A phenylalanine, the second of an adjacent pair in a helix, stood out on the target, a type II toxin-antitoxin system HicA family toxin from Alphaproteobacteria. The site joined this greasy helical patch to an acidic turn between two strands and to a later helix. The binder was an antibody Fv, numbered here sequentially along each chain rather than by an antibody convention. All structures and binding outcomes came from model predictions, with nothing measured at the bench.

Target: MISRRRMSAWCNRTHFMLAFFASNSHLAPMNSKHRKTLAAVFTDPVSGTIEWAAVESLLLAVGARLIEGSGSRVRLEKDGEVATFHGPHPAKEAKRYQVRDARDFLERIGVRP

Starting design: VH: EVKLLESGPGLVQPSQTLSLTCTVSGFSMSDYGFSWVRQPPGKGLEWIAAINPNGQTLYNSALKSRLSINRDTSKSQVFLKMNSLQTEDTAIYFCTRASASGYFGYWGPGTMVTVSS VL: DIQMTQSPPSLSASLGDKVTITCQASQDISKYLAWYQQKPGKAPRQLIRYVSSLLLGTPSRFSGSGSGRDFSFSISNVASEDIASYYCLQLYNNFTFGAGTKLEIK

This is the structural model for those sequences.
Amino acid sequence: MISRRRMSAWCNRTHFMLAFFASNSHLAPMNSKHRKTLAAVFTDPVSGTIEWAAVESLLLAVGARLIEGSGSRVRLEKDGEVATFHGPHPAKEAKRYQVRDARDFLERIGVRP
Amino acid sequence: EVKLLESGPGLVQPSQTLSLTCTVSGFSMSDYGFSWVRQPPGKGLEWIAAINPNGQTLYNSALKSRLSINRDTSKSQVFLKMNSLQTEDTAIYFCTRASASGYFGYWGPGTMVTVSS
Amino acid sequence: DIQMTQSPPSLSASLGDKVTITCQASQDISKYLAWYQQKPGKAPRQLIRYVSSLLLGTPSRFSGSGSGRDFSFSISNVASEDIASYYCLQLYNNFTFGAGTKLEIK
Repeated sequence: MISRRRMSAWCNRTHFMLAFFASNSHLAPMNSKHRKTLAAVFTDPVSGTIEWAAVESLLLAVGARLIEGSGSRVRLEKDGEVATFHGPHPAKEAKRYQVRDARDFLERIGVRP
Repeated sequence: EVKLLESGPGLVQPSQTLSLTCTVSGFSMSDYGFSWVRQPPGKGLEWIAAINPNGQTLYNSALKSRLSINRDTSKSQVFLKMNSLQTEDTAIYFCTRASASGYFGYWGPGTMVTVSS
Repeated sequence: DIQMTQSPPSLSASLGDKVTITCQASQDISKYLAWYQQKPGKAPRQLIRYVSSLLLGTPSRFSGSGSGRDFSFSISNVASEDIASYYCLQLYNNFTFGAGTKLEIK
């Protein structure tokens, strides 16, 4: 069994750069609906009740731009980071894996609740 | 439009202190980190220092004792100071903006610094 | 500190060739490895994040693979605009560039 101290040091070092460059200044221009959605996207366990439209609106509000949005595929970009989502025939709610993908994208562009 | 532009002394003598300024525009400095990266003529890239959105700093360990990175958000400027210059410090010095993932997506054109007696 | 050993230092290729550049880290850096291109007289440009993920605007003929300590970068169907130097960058706990690989087209 790996010691708690060794596991902790390994985990901390693995994520240092993402934490080092994160910023909170993006929060000021968001409306209350976006802030609620942001909080929900970062909730564990991963939510299955968030509307896809709310996720997409949040991503646009934090500065991502739509670079492809026809048919079953939506791609957004910020700072060279890309998120791709394959739209279902519409379940109104985002799938849990889509919420996780959105969370990962938000973390890569430095957005946290 | 995101822009970064380095300025510096050009020619300096050994043992002097280098002071570089990177002037930025087109984005909020509080949203991003910055790095200085240098390149000696005909040689590879060397990362020097970073400053994060909160003003915390990180340095190349081989150079750390001689380096200081700072910023002034009210002037839209990032600074690099390097003490005790040697001829081996001759390089093009680049300022670059870092995303949260450590992606250096925007660079200045670089400024040449020659350390010579 | 993490050292990055990049090879080869230079390559000469014909148009349409596939070329491969390697980087080896002195310790396990997981997936925290990027690839940069620098054309003569220009600032560097990142092509690939996290080993294999192409950034926006990176042509699909570029690819990356590897994990842990051993990483590869390939250009398939080499074109004249690929004349550049290429660098790996570890971003595990700070930043270290590889020494670079100069690609020439013949």

That phenylalanine, target Phe21, initially lay against heavy-chain Pro53 and Ala98 and light-chain Phe95. Heavy-chain Arg97 and light-chain Arg49 formed salt bridges with target Asp79 and Glu81, respectively. Each trial was built on and compared with the reference, meaning the best design so far, beginning with the starting design.

## Trial 1: CDR-H3 and CDR-L2

Heavy-chain Ala100Tyr/Ser101Lys was combined with light-chain Leu56Phe. Ala100 had packed against target Ile109, Ser101 had hydrogen-bonded to target Glu81 and Arg108, and Leu56 had rested on target Glu77 and Val82.

The variant ranked lower and was set aside. No reliable pose emerged. The bulkier side chains may have crowded the interface, but none could be blamed individually.

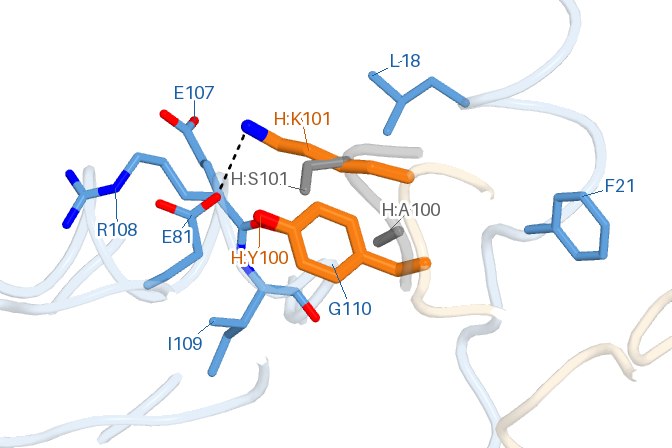
Heavy-chain Ala100Tyr/Ser101Lys is shown near target Glu81, Arg108 and Ile109, with old side chains gray, new ones orange and target residues blue. Each close-up shows one of several predicted models, with close polar atoms joined by dashes; the discussion ignores those that don't recur across predictions.

## Trial 2: both CDR3 loops

Heavy-chain Ala98Ser came with light-chain Leu91Phe. The alanine had sat against target Phe21, while the leucine only grazed target Met17.

The pair ranked about level with the reference, which stayed. Phe91 packed against target His15 and made a backbone hydrogen bond with it, but Ser98 hardly reached target Phe21. Heavy-chain Tyr32 also shifted from target Asp79 to Lys78. Gains and losses plausibly cancelled.

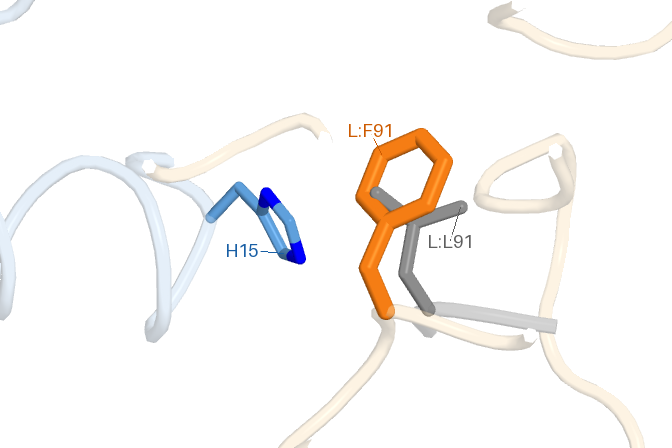
Light-chain Leu91Phe is shown with target His15.

## Trial 3: CDR-H2 and CDR-H3

The mutations were heavy-chain Leu58Pro/Ala98Ser, at positions that had packed against target Phe20 and Phe21, respectively.

This design ranked far lower, could not be placed with confidence, and was dropped. Because Ser98 had been tolerated in trial 2, proline was the likelier cause. It lacks leucine's reach and a backbone NH, so it could have disturbed both the packing and the local fold.

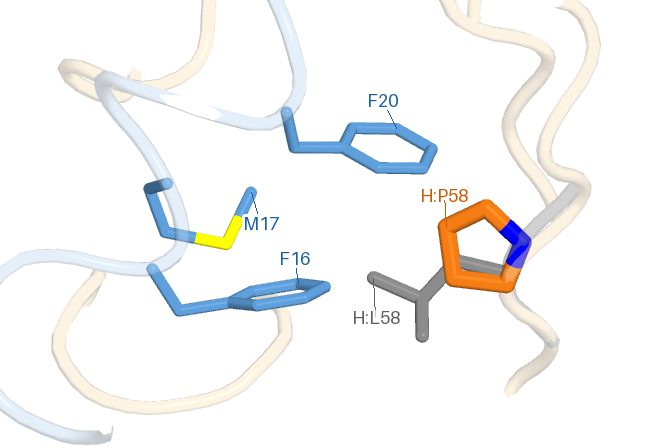
Heavy-chain Leu58Pro is shown in a superposition with target Phe16, Met17 and Phe20.

## Trial 4: heavy-chain 98 and light-chain 95

Heavy-chain Ala98Asn was paired with light-chain Phe95Tyr. Both original residues had contacted target Phe21, and Phe95 had also touched target Met17.

The result outperformed the reference in silico, and both mutations were carried forward. Asn98 still packed against target Phe21, and Tyr95 against target Met17. Heavy-chain Ser101 gained a hydrogen bond to the target Arg108 backbone, light-chain Leu56 reached target Ile67, and light-chain Arg49 no longer sat close to the like charge of target Arg108. A small adjustment of the whole pose may have helped, though the mutations' shares could not be separated.

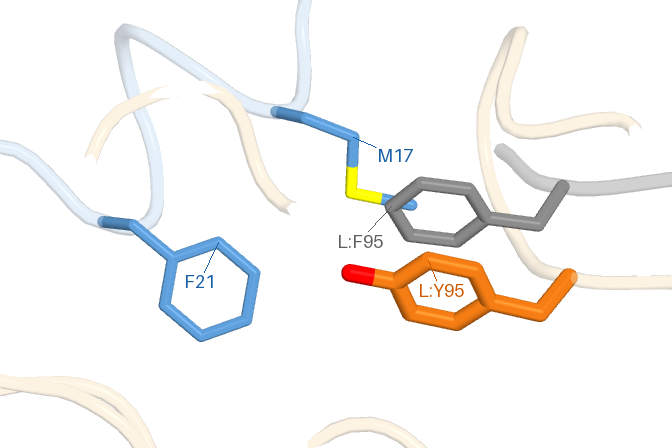
Light-chain Phe95Tyr is shown with target Met17 and Phe21.

## Trial 5: light-chain 94

Light-chain Asn94Tyr was tried alone. The asparagine had only brushed target Met17.

The variant underperformed by a wide margin in silico and was not kept. With no dependable pose, the contacts offered no explanation. A large ring here may have needed adjustments that this particular background did not allow.

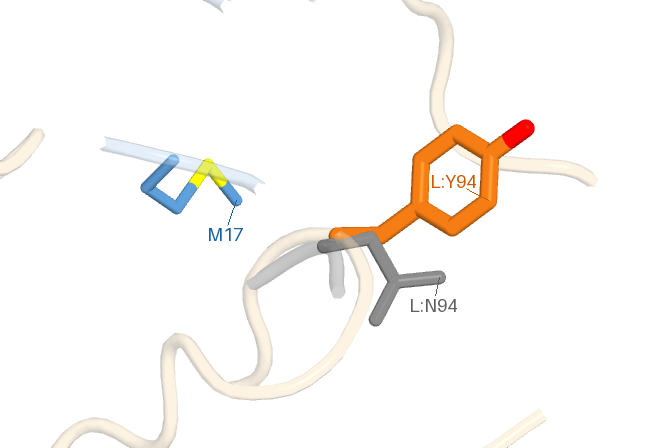
Light-chain Asn94Tyr is shown in a superposition with target Met17.

## Trial 6: CDR-H2, CDR-H3 and CDR-L3

Heavy-chain Pro53Thr/Ser101Thr accompanied light-chain Asn94Tyr. Pro53 had packed against target Phe21 and Ser23, Ser101 had hydrogen-bonded to target Glu81 and the Arg108 backbone, and Asn94 had lightly touched target Met17.

The combination ranked lower, leaving the reference in place. Tyr94 now packed against target Phe16. Thr101 contacted target Leu18 and Arg108, keeping the bond to the Arg108 backbone but not that to Glu81. Thr53 merely skimmed target Ala22 and Ser23, heavy-chain Ala100 left target Ile109, and light-chain Arg49 again approached target Arg108. Lost packing and charge repulsion may have outweighed the gains.

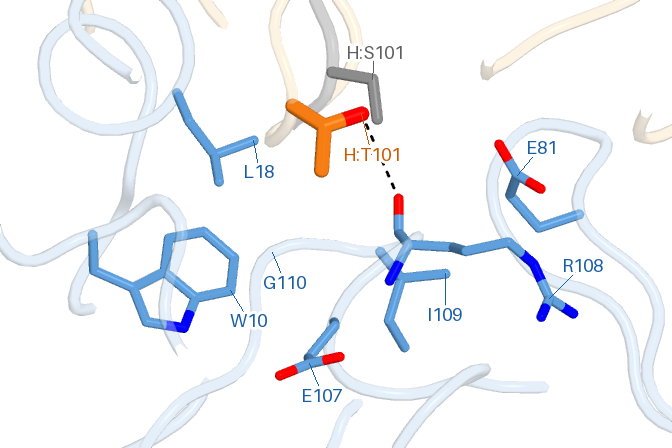
Heavy-chain Ser101Thr is shown with target residues including Leu18, Glu81 and Arg108.

## Trial 7: heavy-chain 53 and light-chain 94

Heavy-chain Pro53Thr and light-chain Asn94Tyr were tried with heavy-chain Ser101 retained. As before, the proline had rested on target Phe21 and Ser23, and the asparagine had grazed target Met17.

This pair also ranked lower and was discarded. Tyr94 again found target Phe16, Thr53 lost target Phe21, and light-chain Arg49 neared target Arg108. The setback in trial 6 therefore had not required Thr101. Both designs fared less poorly than Asn94Tyr alone, suggesting that the tyrosine's effect depended on its company.

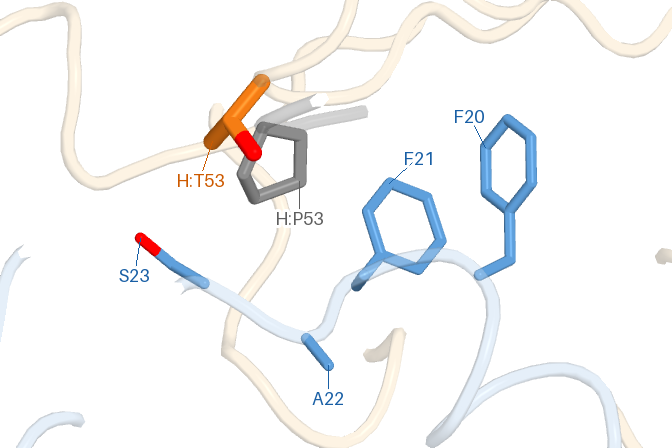
Heavy-chain Pro53Thr is shown with target Phe20, Phe21, Ala22 and Ser23.

## Trial 8: light-chain 95

Light-chain Tyr95Leu replaced a ring that had lain against target Met17.

It underperformed in silico, yielded no trustworthy pose, and was left behind. Phenylalanine and tyrosine had both supported a pose, so hydrophobicity alone seemed insufficient. A flat aromatic face probably suited the methionine better, as sulfur and aromatic rings often pack favorably.

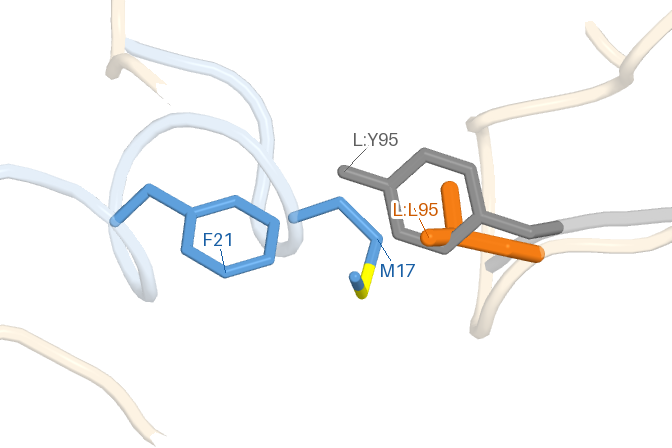
Light-chain Tyr95Leu is shown with target Met17 and Phe21.

## Trial 9: CDR-H1, CDR-L2 and CDR-L3

Heavy-chain Tyr32Glu joined light-chain Leu56Asn/Leu91Arg. Tyr32 had packed against and hydrogen-bonded to target Asp79, Leu56 had contacted target Ile67, and Leu91 had made a backbone hydrogen bond with target His15.

The design ranked far below the reference and was rejected. Its pose was too uncertain to read. Glutamate beside target Asp79 could have been repelled, asparagine would have offered less nonpolar surface, and arginine might have been awkward to bury. The trial did not distinguish these possibilities.

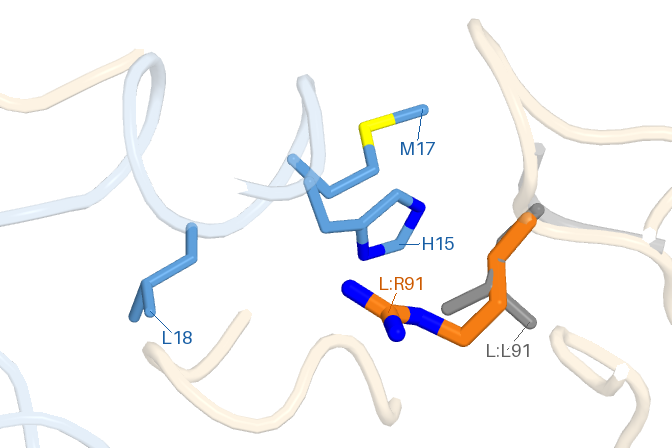
Light-chain Leu91Arg is shown in a superposition with target His15, Met17 and Leu18.

## Trial 10: CDR-H3, CDR-L2 and CDR-L3

Heavy-chain Phe104Leu was combined with light-chain Ser53Tyr/Asn94Tyr. Neither Phe104 nor Ser53 had touched the target consistently, and Asn94 had just reached target Met17.

Together they ranked higher and entered the reference. Tyr53 hydrogen-bonded to target Asp104 and packed against target Arg108, whereas Leu104 stayed off the target and Tyr94 only brushed target Phe16 and Met17. Light-chain Leu55 and Leu56 gained contact with target Gly80, and heavy-chain Leu58 with target Met17, while heavy-chain Ala100 left target Ile109.

Tyr53 offered the clearest rationale, with a hydroxyl for the carboxylate and a ring for the arginine, but it was never tested alone. Tyr94, costly in trial 5, was evidently tolerable here.

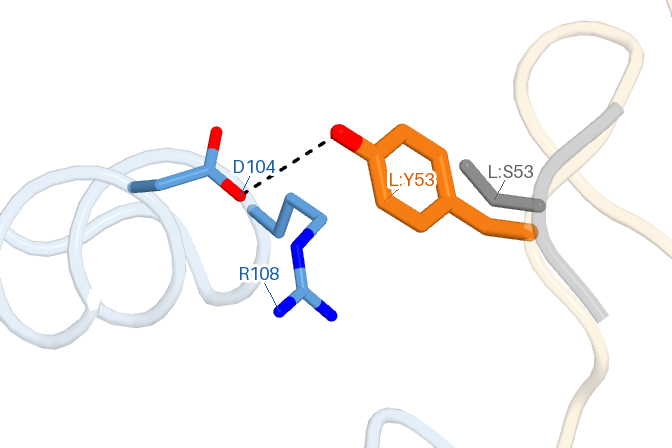
Light-chain Ser53Tyr is shown in a superposition with target Asp104 and Arg108.

## Trial 11: light-chain 49

Light-chain Arg49Ser changed a framework residue. The arginine had packed against target Glu81, formed a salt bridge with it, and hydrogen-bonded to the target Asp79 backbone.

The mutant ranked far lower, lacked a credible pose, and went no further. Short, neutral serine presumably could neither reach the acidic turn nor complement its charge. Although outside the CDRs, this arginine appeared to be an anchor.

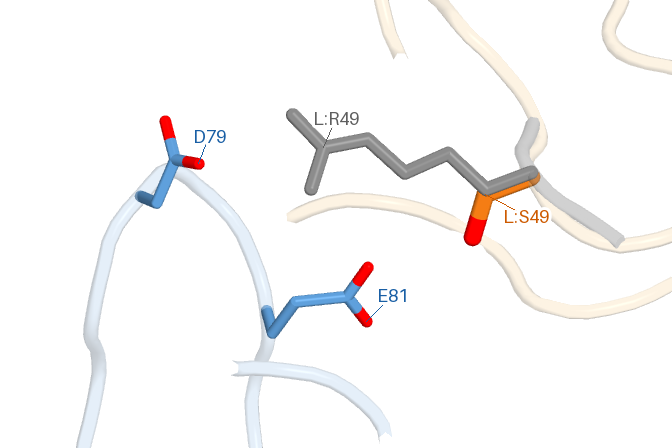
Light-chain Arg49Ser is shown in a superposition with target Asp79 and Glu81.

## Trial 12: light-chain 92

Light-chain Tyr92Gly altered a residue that had packed against target His15 and made a backbone hydrogen bond with it.

The reference outperformed this variant in silico and remained. Gly92 scarcely touched the histidine, and light-chain Leu56 lost its contact with target Glu77 and its backbone bond to target Gly80. Removing the ring and adding flexibility probably loosened the light chain's seating beyond the mutated loop.

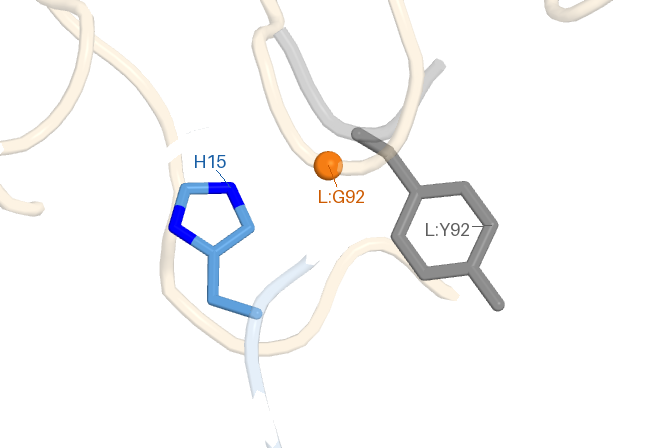
Light-chain Tyr92Gly is shown with target His15.

## Trial 13: heavy-chain 52

Heavy-chain Asn52His was the sole mutation. The asparagine had hydrogen-bonded to the target Phe20 backbone while packing against target Phe20 and Phe21.

The variant ranked far lower and was abandoned, with no convincing placement on the target. Histidine can also form hydrogen bonds, but its larger ring probably could not match the compact amide's geometry beside the phenylalanines.

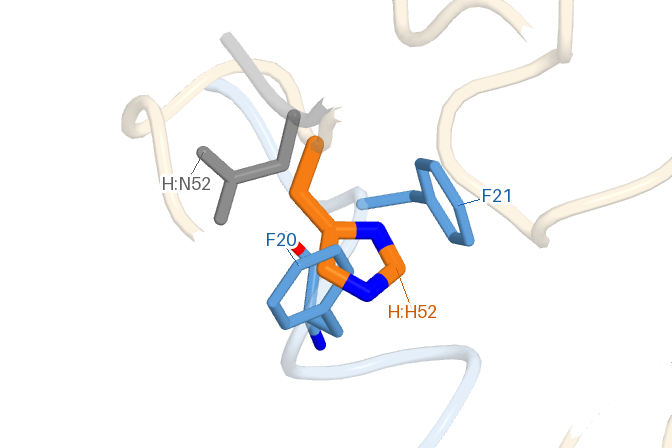
Heavy-chain Asn52His is shown in a superposition with target Phe20 and Phe21.

## Trial 14: heavy-chain 101

Heavy-chain Ser101Thr was now tried alone. In this reference, the serine had hydrogen-bonded to the target Arg108 backbone.

Threonine outperformed serine in silico and was adopted. It packed against target Leu18, as in trial 6, although the hydrogen bond was no longer seen. Its extra methyl group probably supplied useful nonpolar contact with little added bulk. A mutation from a losing combination had thus helped alone in a different background.

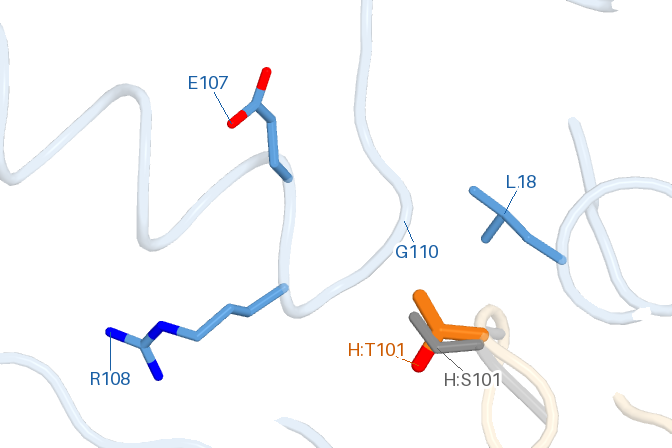
Heavy-chain Ser101Thr is shown with target Leu18, Glu107, Arg108 and Gly110.

## Trial 15: light-chain 32

Light-chain Tyr32Lys exchanged a ring that had packed against target His15.

The variant ranked higher and became the reference. Lys32 made no persistent target contact, so its own interactions did not explain the gain. Light-chain Tyr50, however, now packed against target Arg108 and hydrogen-bonded to its backbone, while light-chain Arg49 lost its packing against target Glu81 but kept the salt bridge. Removing one ring may have let another settle.

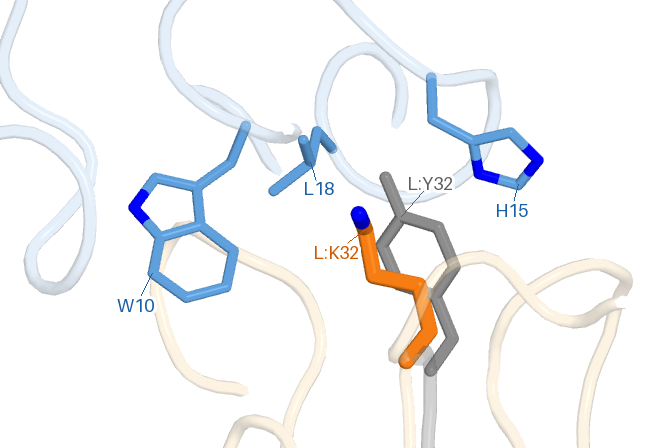
Light-chain Tyr32Lys is shown with target Trp10, His15 and Leu18.

## Trial 16: heavy-chain 53

Heavy-chain Pro53Thr was tested by itself. The proline had packed against target Phe21.

The ranking was essentially unchanged, and proline was retained. Thr53 only grazed target Ala22, and light-chain Tyr92 moved from target His15 to Thr14. The proline's contact seemed dispensable in this background, so the losses in trials 6 and 7 could not simply be assigned to threonine.

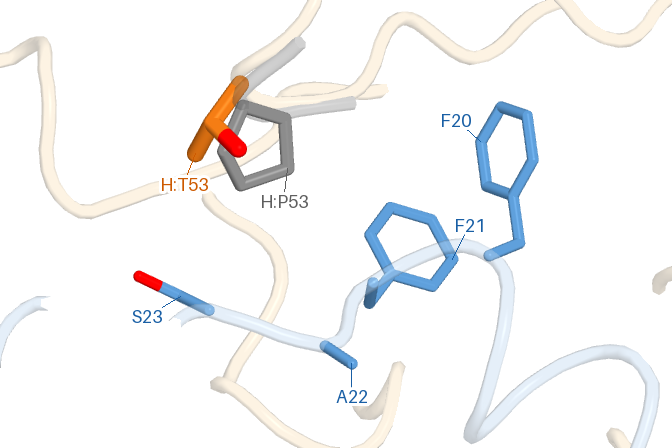
Heavy-chain Pro53Thr is shown with target Phe20, Phe21, Ala22 and Ser23.

## What the target wanted

The best design came from trial 15. It ranked far higher than the start and had a confidently predicted interface. It carried heavy-chain Ala98Asn/Ser101Thr/Phe104Leu and light-chain Tyr32Lys/Ser53Tyr/Asn94Tyr/Phe95Tyr.

Final design: VH: EVKLLESGPGLVQPSQTLSLTCTVSGFSMSDYGFSWVRQPPGKGLEWIAAINPNGQTLYNSALKSRLSINRDTSKSQVFLKMNSLQTEDTAIYFCTRNSATGYLGYWGPGTMVTVSS VL: DIQMTQSPPSLSASLGDKVTITCQASQDISKKLAWYQQKPGKAPRQLIRYVSYLLLGTPSRFSGSGSGRDFSFSISNVASEDIASYYCLQLYNYYTFGAGTKLEIK

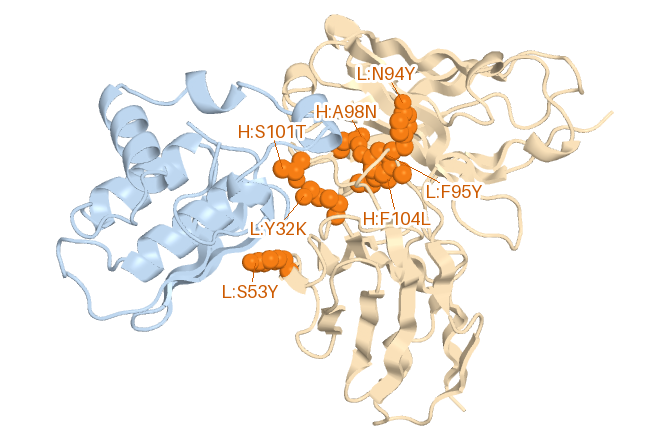
The final complex is shown with the target pale blue, the binder pale orange and the side chains differing from the start as orange spheres.

Along the target helix from Phe16 to Phe21, the predictions favored close, shape-matched packing. That meant a compact amide at heavy-chain 52 bonding to the target Phe20 backbone, an aromatic ring at light-chain 95 on target Met17, and threonine at heavy-chain 101 on target Leu18. Heavy-chain Leu58 and Asn98 added to this surface, and light-chain Tyr92 covered neighboring target His15.

At the acidic turn, they favored long, positive side chains: light-chain Arg49 for target Glu81 and, though never varied, heavy-chain Arg97 for target Asp79. Light-chain Leu55 and Leu56 supplied nonpolar packing alongside. Target Asp104 and Arg108 were met by tyrosines at light-chain 50 and 53 in the best design, which had lysine rather than a ring at light-chain 32.

The clearest things to avoid, by prediction, were serine at light-chain 49, glycine at light-chain 92, leucine at light-chain 95 and histidine at heavy-chain 52. Proline at heavy-chain 58, an acid facing target Asp79 and much bulkier residues at heavy-chain 100 and 101 were suspect only from combinations. Tyrosine at light-chain 94 was a risk unless the surrounding design accommodated it.